# Mutating a minibinder against a Sporomusa receiver domain

The target is a response regulator receiver domain-containing protein from Sporomusa, and the sequence here may cover just one domain of it. The binding site is a mostly helical surface with adjoining loops, where hydrophobic side chains lie alongside charged ones.

Target sequence: MYKLIVVDDEELERQAIRFIVDRYCPEISVVGEASDGALALQVAAQVQPDIVLMDIRMPEMTGLDAAKHMRAIVPEAKIIFLTASGNSNYVKDAANLGAADYMLEPVRPDKLVRSLHCITHSKLAEELTISANKFDIAGSIELLGKVAPLG

The starting minibinder, 69 residues long: SPFDPHVARLRASDDRAEHREIFREALPLFHAAVRATRAALGYGRAGRRQVERLKAGMARVLFLYYDLQ

Predicted structure:
Amino acid sequence: MYKLIVVDDEELERQAIRFIVDRYCPEISVVGEASDGALALQVAAQVQPDIVLMDIRMPEMTGLDAAKHMRAIVPEAKIIFLTASGNSNYVKDAANLGAADYMLEPVRPDKLVRSLHCITHSKLAEELTISANKFDIAGSIELLGKVAPLG
Amino acid sequence: SPFDPHVARLRASDDRAEHREIFREALPLFHAAVRATRAALGYGRAGRRQVERLKAGMARVLFLYYDLQ
């Protein structure tokens, strides 16, 4: 069971992400939330997450600044940045921090689920891709899409 | 589904601010409905089935909301 925290100053976005993860990502549990970078560091120290979804733009401490400090607290955590802006400087800074992904808001549910699935299956997916090129490995994501779409 | 009105309102509106408010209304109702279901039916088969129906209804609202963004 992978532990995830969501860091975003908007409660609506945190609730939406929690719903998406709970319904479509059975291997992941949302174990904490934070509305700002300083609180995010406190939450991360307490719950030791495997995955951090973090809005880049937050009051006072940016998500980039929070991620720098977070590396000391949870050095193996995968960090996914969310942003309303495609600012090229943010993308470069995220890449330099070794972010696992960088997504433009509004984060579509299928894109979020794909990114999380890649993180939780990265080593296994690589090994299975070599030996299972003859099989449809994308079926789990397509199944999630088939279960989720409005009719 | 208790979320059919929210789906209908989303489909009828092309205003992103209104879409956001409709979604903001639906999430607390979903959480309240889940709490009420667990209080009335518990965590057994009947309770889990009703919660899954609520989740399916809320998922329709969520996917439509994000499609409209």
């Amino acid at each position: 069971m992978y532990k995830l925290i969501v860091v975003d100053d908007e409660e609506l976005e945190r609730q939406a992400i929690r719903f998406i993860v709970d319904r479509y990502c059975p291997e992941i549990s949302v174990v904490g939330e934070a509305s700002d970078g300083a609180l995010a560091l406190q939450v991360a120290a307490q719950v030791q997450p495997d995955i951090v979804l973090m809005d880049i733009r937050m009051p006072e401490m940016t998500g980039l600044d929070a991620a720098k400090h977070m590396r000391a607290i949870v050095p193996e955590a995968k960090i996914i940045f969310l942003t309303a802006s495609g600012n090229s400087n943010y993308v470069k800074d995220a890449a330099n921090l070794g972010a696992a992904d960088y997504m433009l808001e509004p984060v579509r549910p299928d894109k979020l689920v794909r990114s999380l699935h890649c993180i939780t299956h990265s080593k296994l997916a690589e090994e299975l891709t070599i030996s299972a090129n003859k099989f449809d490995i994308a079926g789990s994501i397509e199944l999630l899409g088939k279960v989720a779409p409005l009719g | 589904s208790p979320f059919d009105p929210h789906v209908a309102r989303l489909r009828a509106s092309d205003d992103r601010a209104e879409h956001r408010e409709i979604f903001r209304e639906a999430l607390p109702l979903f959480h309240a409905a889940v709490r009420a279901t667990r209080a009335a039916l518990g965590y057994g088969r009947a309770g889990r089935r009703q919660v899954e129906r609520l989740k399916a209804g809320m998922a329709r609202v969520l996917f439509l909301y994000y499609d409209l963004q």

All structures and binding effects described here are computed, with nothing measured in a lab.

The binder meets the target with two helices. Helix 2 lies against target Leu12, Ala16 and Phe19, while helix 3 runs from target Arg23 across Phe19 and Ile20 toward Pro109 and Pro106. Each design is made from, and compared with, the best one so far, called the parent.

## A59W

Binder Ala59, in helix 3, rests its methyl group against target Phe19. With tryptophan in its place, predicted affinity falls. The complex has no reliable modelled arrangement, so the reason is an inference: a spot that suits alanine may have no room for a double ring.

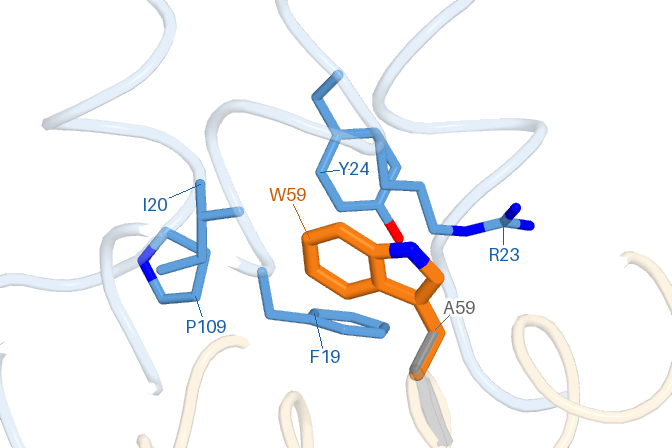
A59W overlaid on the parent's pose near target Phe19, Arg23 and Tyr24, with the old side chain in gray, the new one in orange and target residues in blue. Dashes in these pictures mark polar contacts in a single prediction; some don't hold up in repeat predictions, and the text doesn't count them.

## Q69Y

Gln69, the binder's C-terminal residue, touches Pro106 in a target loop. Changing it to tyrosine is predicted to impair binding. Aromatic rings often stack well on proline, but this design cannot be placed with confidence, and the contacts leave the loss unexplained.

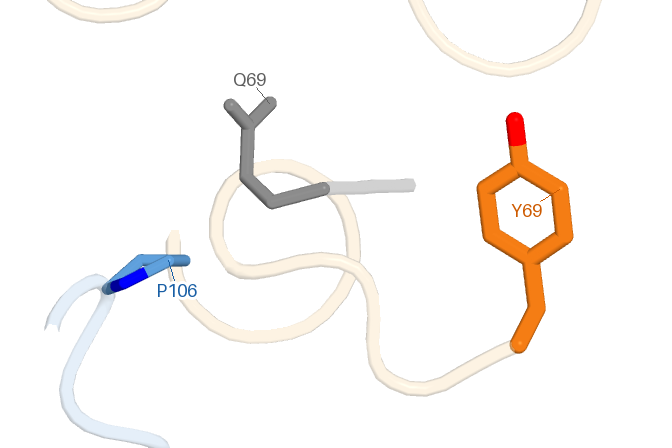
Q69Y overlaid on the parent's pose, beside target Pro106.

## R24H

In binder helix 2, Arg24 lies against target Leu12. The histidine version is expected to be a weaker binder, and its position on the target is uncertain. Arginine has a long hydrocarbon stem beneath its charge, and a compact histidine may be unable to reach the leucine in the same way.

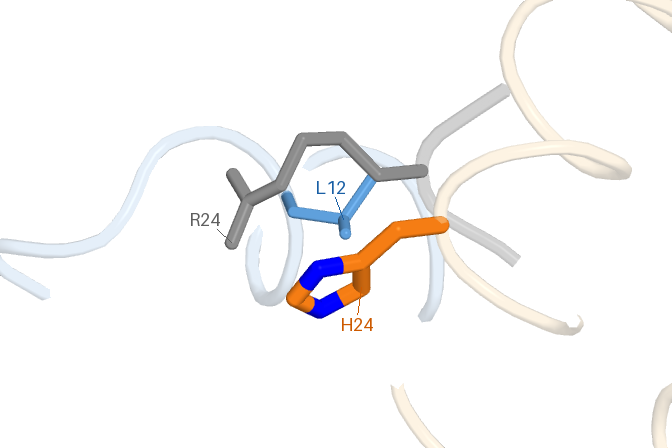
R24H beside target Leu12.

## A59R

This design puts arginine at binder position 59, where alanine contacts target Phe19. Predicted affinity falls, and no dependable pose emerges. Arginine and tryptophan differ in chemistry but are both large, which points to limited space as their shared problem.

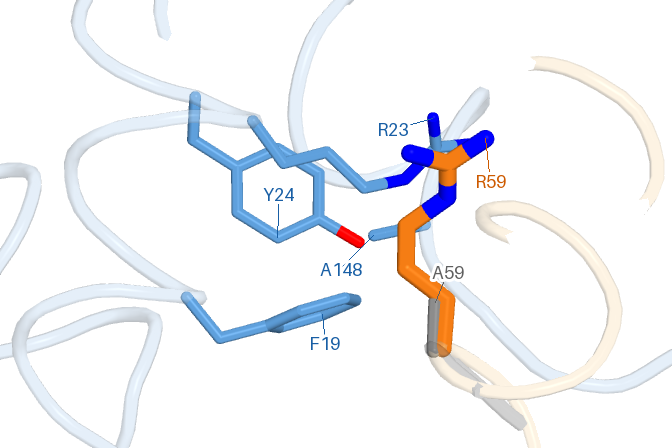
A59R overlaid on the parent's pose, near target Phe19, Arg23 and Tyr24.

## L27N

Leu27, in binder helix 2, only grazes target Leu12, Gln15 and Ala16. Swapping it for asparagine is predicted to impair binding and leaves the docking unclear. Even a loosely fitting leucine may shield this partly hydrophobic patch from water, a job that a polar amide does poorly.

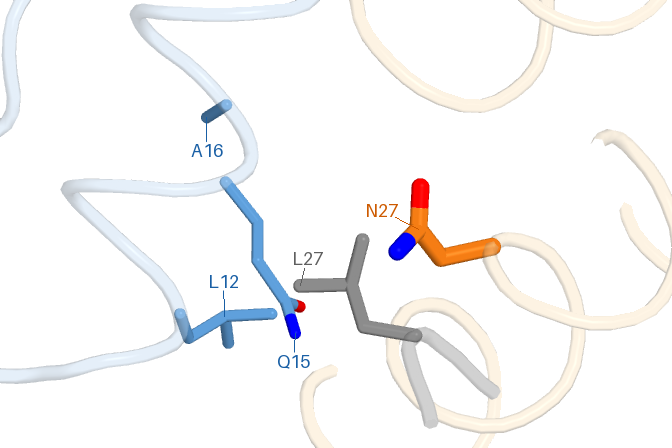
L27N with target Leu12, Gln15 and Ala16.

## R11K

Binder Arg11 sits in helix 1 and makes no lasting contact with the target. With lysine there, predicted affinity is essentially unchanged. The lysine also stays out of the interface, and it keeps the positive charge, so little effect makes sense. The starting design remains the parent.

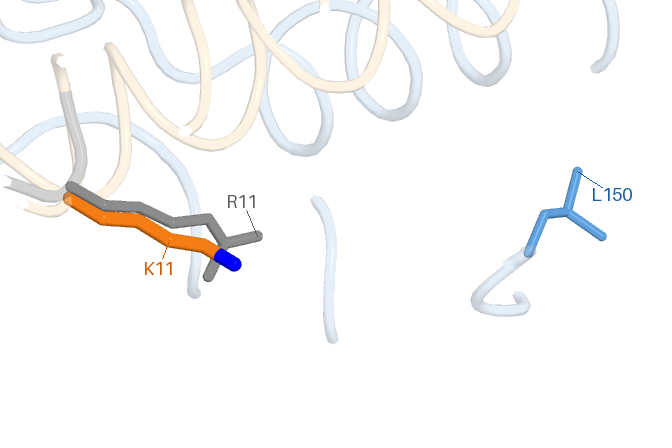
R11K shown with target Leu150.

## L62Y

From helix 3, binder Leu62 nestles among target Phe19, Ile20 and Pro109. A tyrosine here is expected to make a weaker binder. There is no trustworthy pose to inspect, but a long, rigid ring tipped with a hydroxyl plausibly fits this hydrophobic cluster less well.

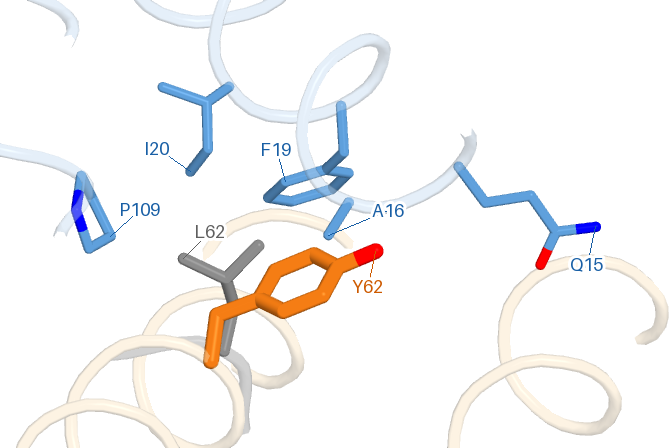
L62Y among target Ala16, Phe19, Ile20 and Pro109.

## Q69M

Methionine replaces binder Gln69, the terminal residue that leans on target Pro106. Predicted affinity falls, with the binding geometry left unresolved. Both methionine and tyrosine are more hydrophobic than glutamine, so the chain end may prefer a polar residue, though the contacts do not establish this.

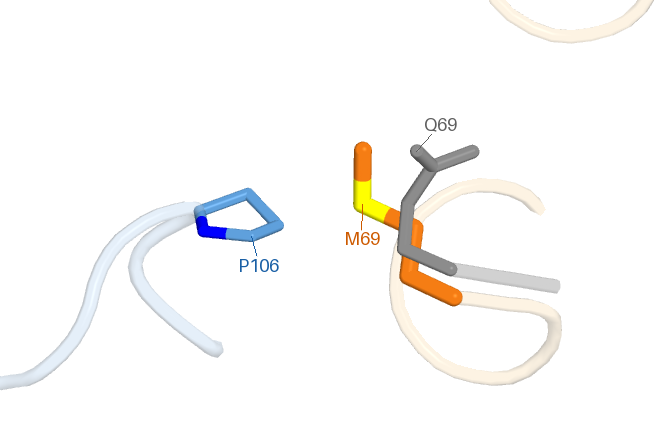
Q69M beside target Pro106.

## M58N

Binder Met58, in helix 3, helps cover the ring of target Phe19. Mutation to asparagine is predicted to impair binding, and the design finds no convincing placement. The shorter, polar side chain probably gives up hydrophobic contact that flexible methionine supplies. The parent is still the starting sequence.

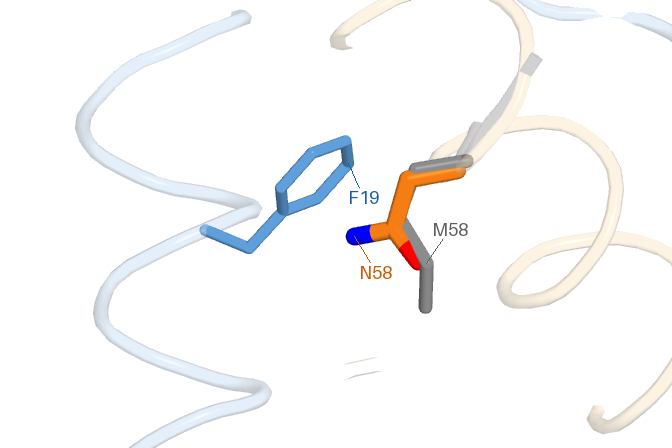
M58N overlaid on the parent's pose, next to target Phe19.

## A33Q and F63H

Two binder mutations arrive together. Ala33, in helix 2, has no consistent target contact and becomes glutamine. Phe63, in helix 3, sits against target Tyr24 and Pro109 and becomes histidine.

Predicted affinity rises. His63 keeps the contact with target Pro109 and forms a hydrogen bond to Tyr24, while Gln33 has no steady partner on the target. Elsewhere, binder Leu27 settles against target Gln15. Histidine offers a flat ring with hydrogen-bonding nitrogens, an appealing explanation, but neither mutation is tested alone, so the gain belongs to the pair. Both carry forward in the new parent.

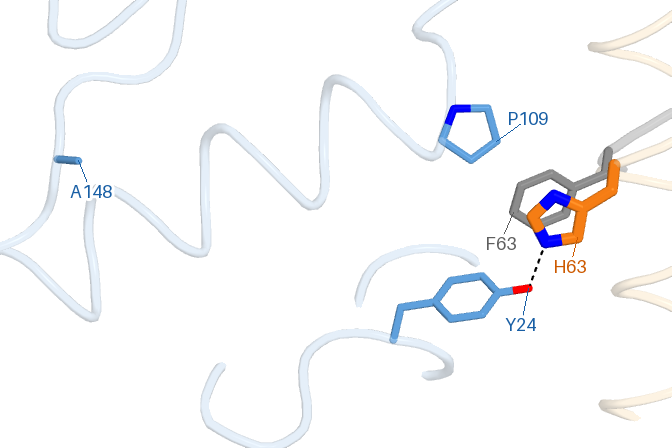
F63H with target Tyr24, Pro109 and Ala148.

## R24N and Y66R

Binder Arg24, which contacts target Leu12, becomes asparagine, and binder Tyr66 becomes arginine. In the parent, this helix 3 tyrosine lies across target Pro106, Val107 and Pro109 and makes a backbone hydrogen bond to Arg108.

The result is expected to be a far weaker binder, with no well-defined pose. Asparagine, like histidine earlier, may be too short at position 24. Arginine at 66 removes a ring suited to proline and brings positive charge near target Arg108. Either mutation, or both, could be responsible.

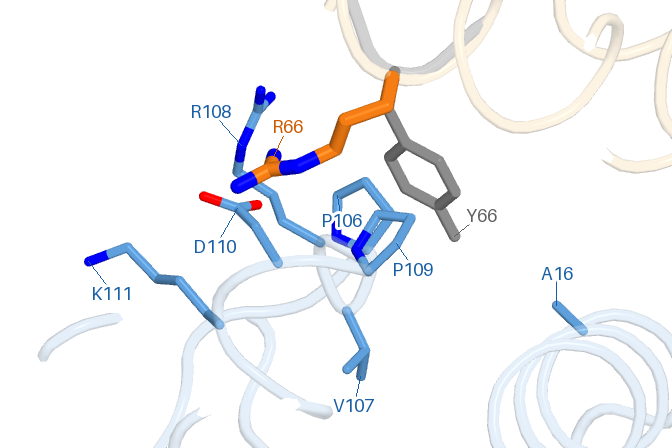
Y66R overlaid on the parent's pose, near target Pro106, Val107, Arg108 and Pro109.

## L62I

Here binder Leu62, in contact with target Phe19, Ile20 and Pro109, becomes its isomer isoleucine. The mutation is predicted to impair binding, and the binder's placement becomes uncertain. Isoleucine is similarly hydrophobic but branches closer to the backbone. Taken with L62Y, this suggests that the site is sensitive to leucine's particular shape.

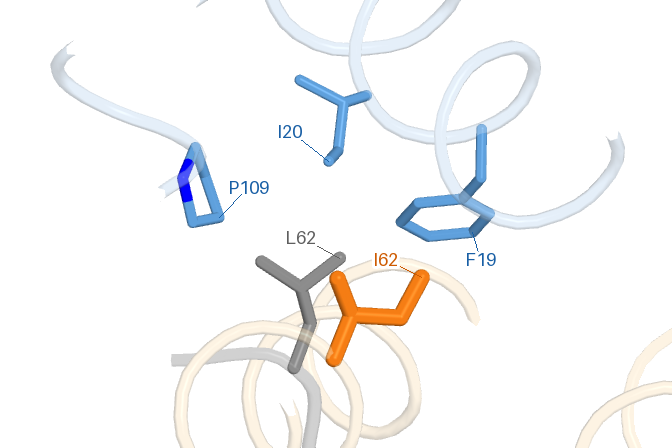
L62I with target Phe19, Ile20 and Pro109.

## A56D

Ala56, in binder helix 3, makes only glancing contact with target Arg23. Replacing it with aspartate is predicted to improve binding. Asp56 forms a salt bridge with that arginine, and the pairing of opposite charges is the likely source of the gain. A56D joins A33Q and F63H in the parent.

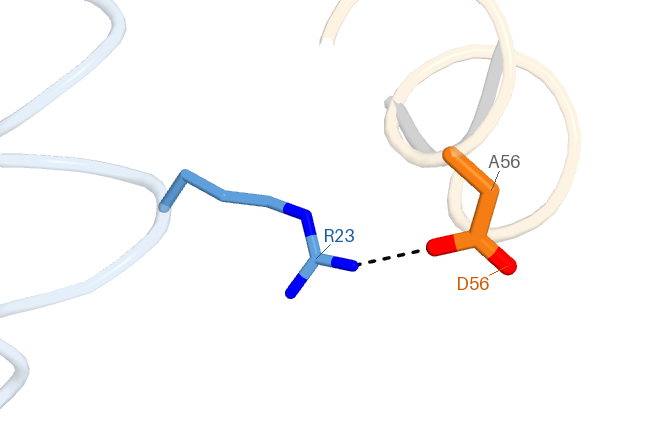
A56D beside target Arg23.

## D56K

Binder Asp56, now paired with target Arg23, becomes lysine. Predicted affinity falls sharply. Lys56 hardly reaches the arginine, and the effects spread: binder Lys55 loses its salt bridge to target Asp22, and binder Gln69 comes away from target Pro106. Attraction has probably turned into repulsion. Together, the alanine, aspartate and lysine designs argue for negative charge here, and Asp56 stays.

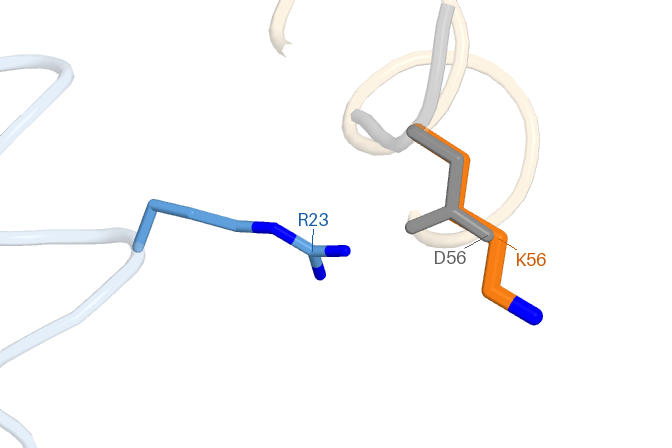
D56K beside target Arg23.

## R20N

In the parent, Arg20 of binder helix 2 forms salt bridges with target Glu10 and Glu13 and rests against Leu12. The asparagine design is expected to be a much weaker binder. Asn20 holds no stable contact with the target, presumably because it has neither the charge to attract the glutamates nor the length to lie along the leucine.

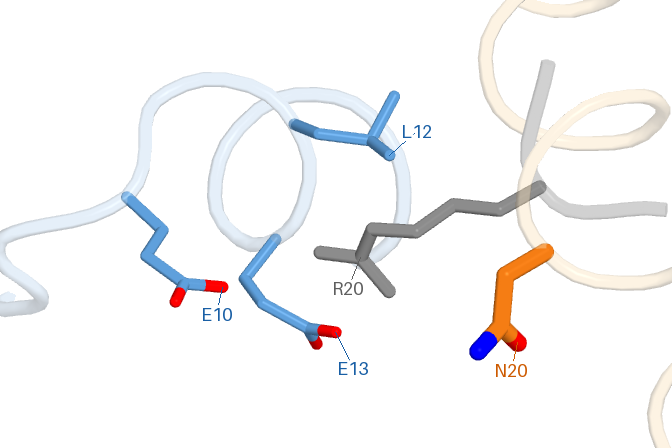
R20N with target Glu10, Leu12 and Glu13.

## L27F

Binder Leu27, which contacts target Gln15 in the current parent, becomes phenylalanine. Predicted affinity rises by a large margin. Phe27 presses against target Leu12 and Ala16 as well as Gln15, so the broad ring appears to fill space that leucine leaves open. That reading also fits L27N, where a smaller, polar residue lowers predicted affinity. L27F is kept.

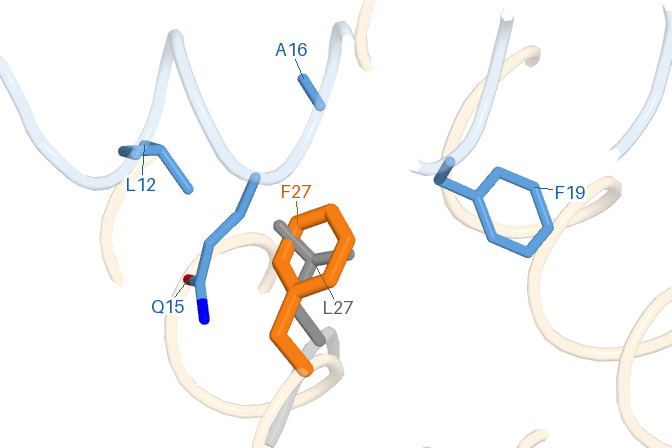
L27F with target Leu12, Gln15, Ala16 and Phe19.

## L27F, A33Q, A56D and F63H together

The best design overall carries these four mutations. It is expected to be a far stronger binder than the starting design, and its interface is modelled with confidence.

Final sequence: SPFDPHVARLRASDDRAEHREIFREAFPLFHAQVRATRAALGYGRAGRRQVERLKDGMARVLHLYYDLQ

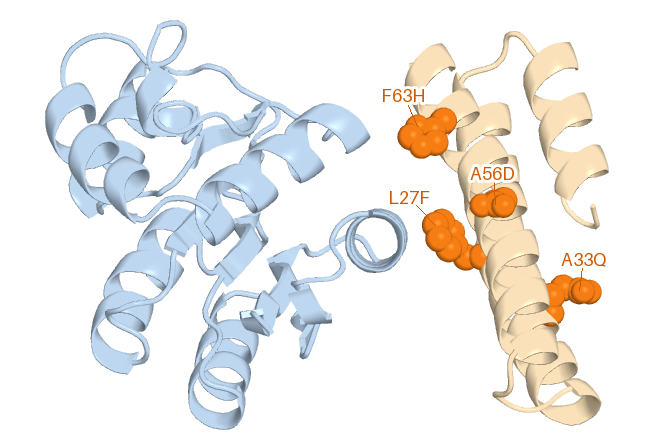
The whole final complex, with the target in pale blue, the binder in pale orange and the side chains changed by L27F, A33Q, A56D and F63H as orange spheres.

## What this target wants from a binder

The predictions favor a closely fitted hydrophobic center. On the binder, that means an aromatic ring at position 27 over target Leu12, Gln15 and Ala16, and leucine at 62 against target Phe19, Ile20 and Pro109. Binder Met58 and a small residue at 59 also lie against Phe19, while the long Arg24 reaches target Leu12. Binder Phe23 and Phe30 add to the packing, although no design tests them.

Around that center, the predictions favor complementary charges: a long, positive side chain at binder position 20 near target Glu10 and Glu13, and a negative one at 56 facing target Arg23. Histidine at 63, hydrogen-bonded to target Tyr24, and tyrosine at 66, against target Pro106 and Pro109, also look suitable, though the evidence for each comes from a double mutation.

The changes to avoid, by the same predictions, are bulk at binder position 59, short polar residues at 20, 24, 27 or 58, positive charge at 56, and tyrosine or methionine at 69. At position 62, even the small step from leucine to isoleucine is predicted to impair binding.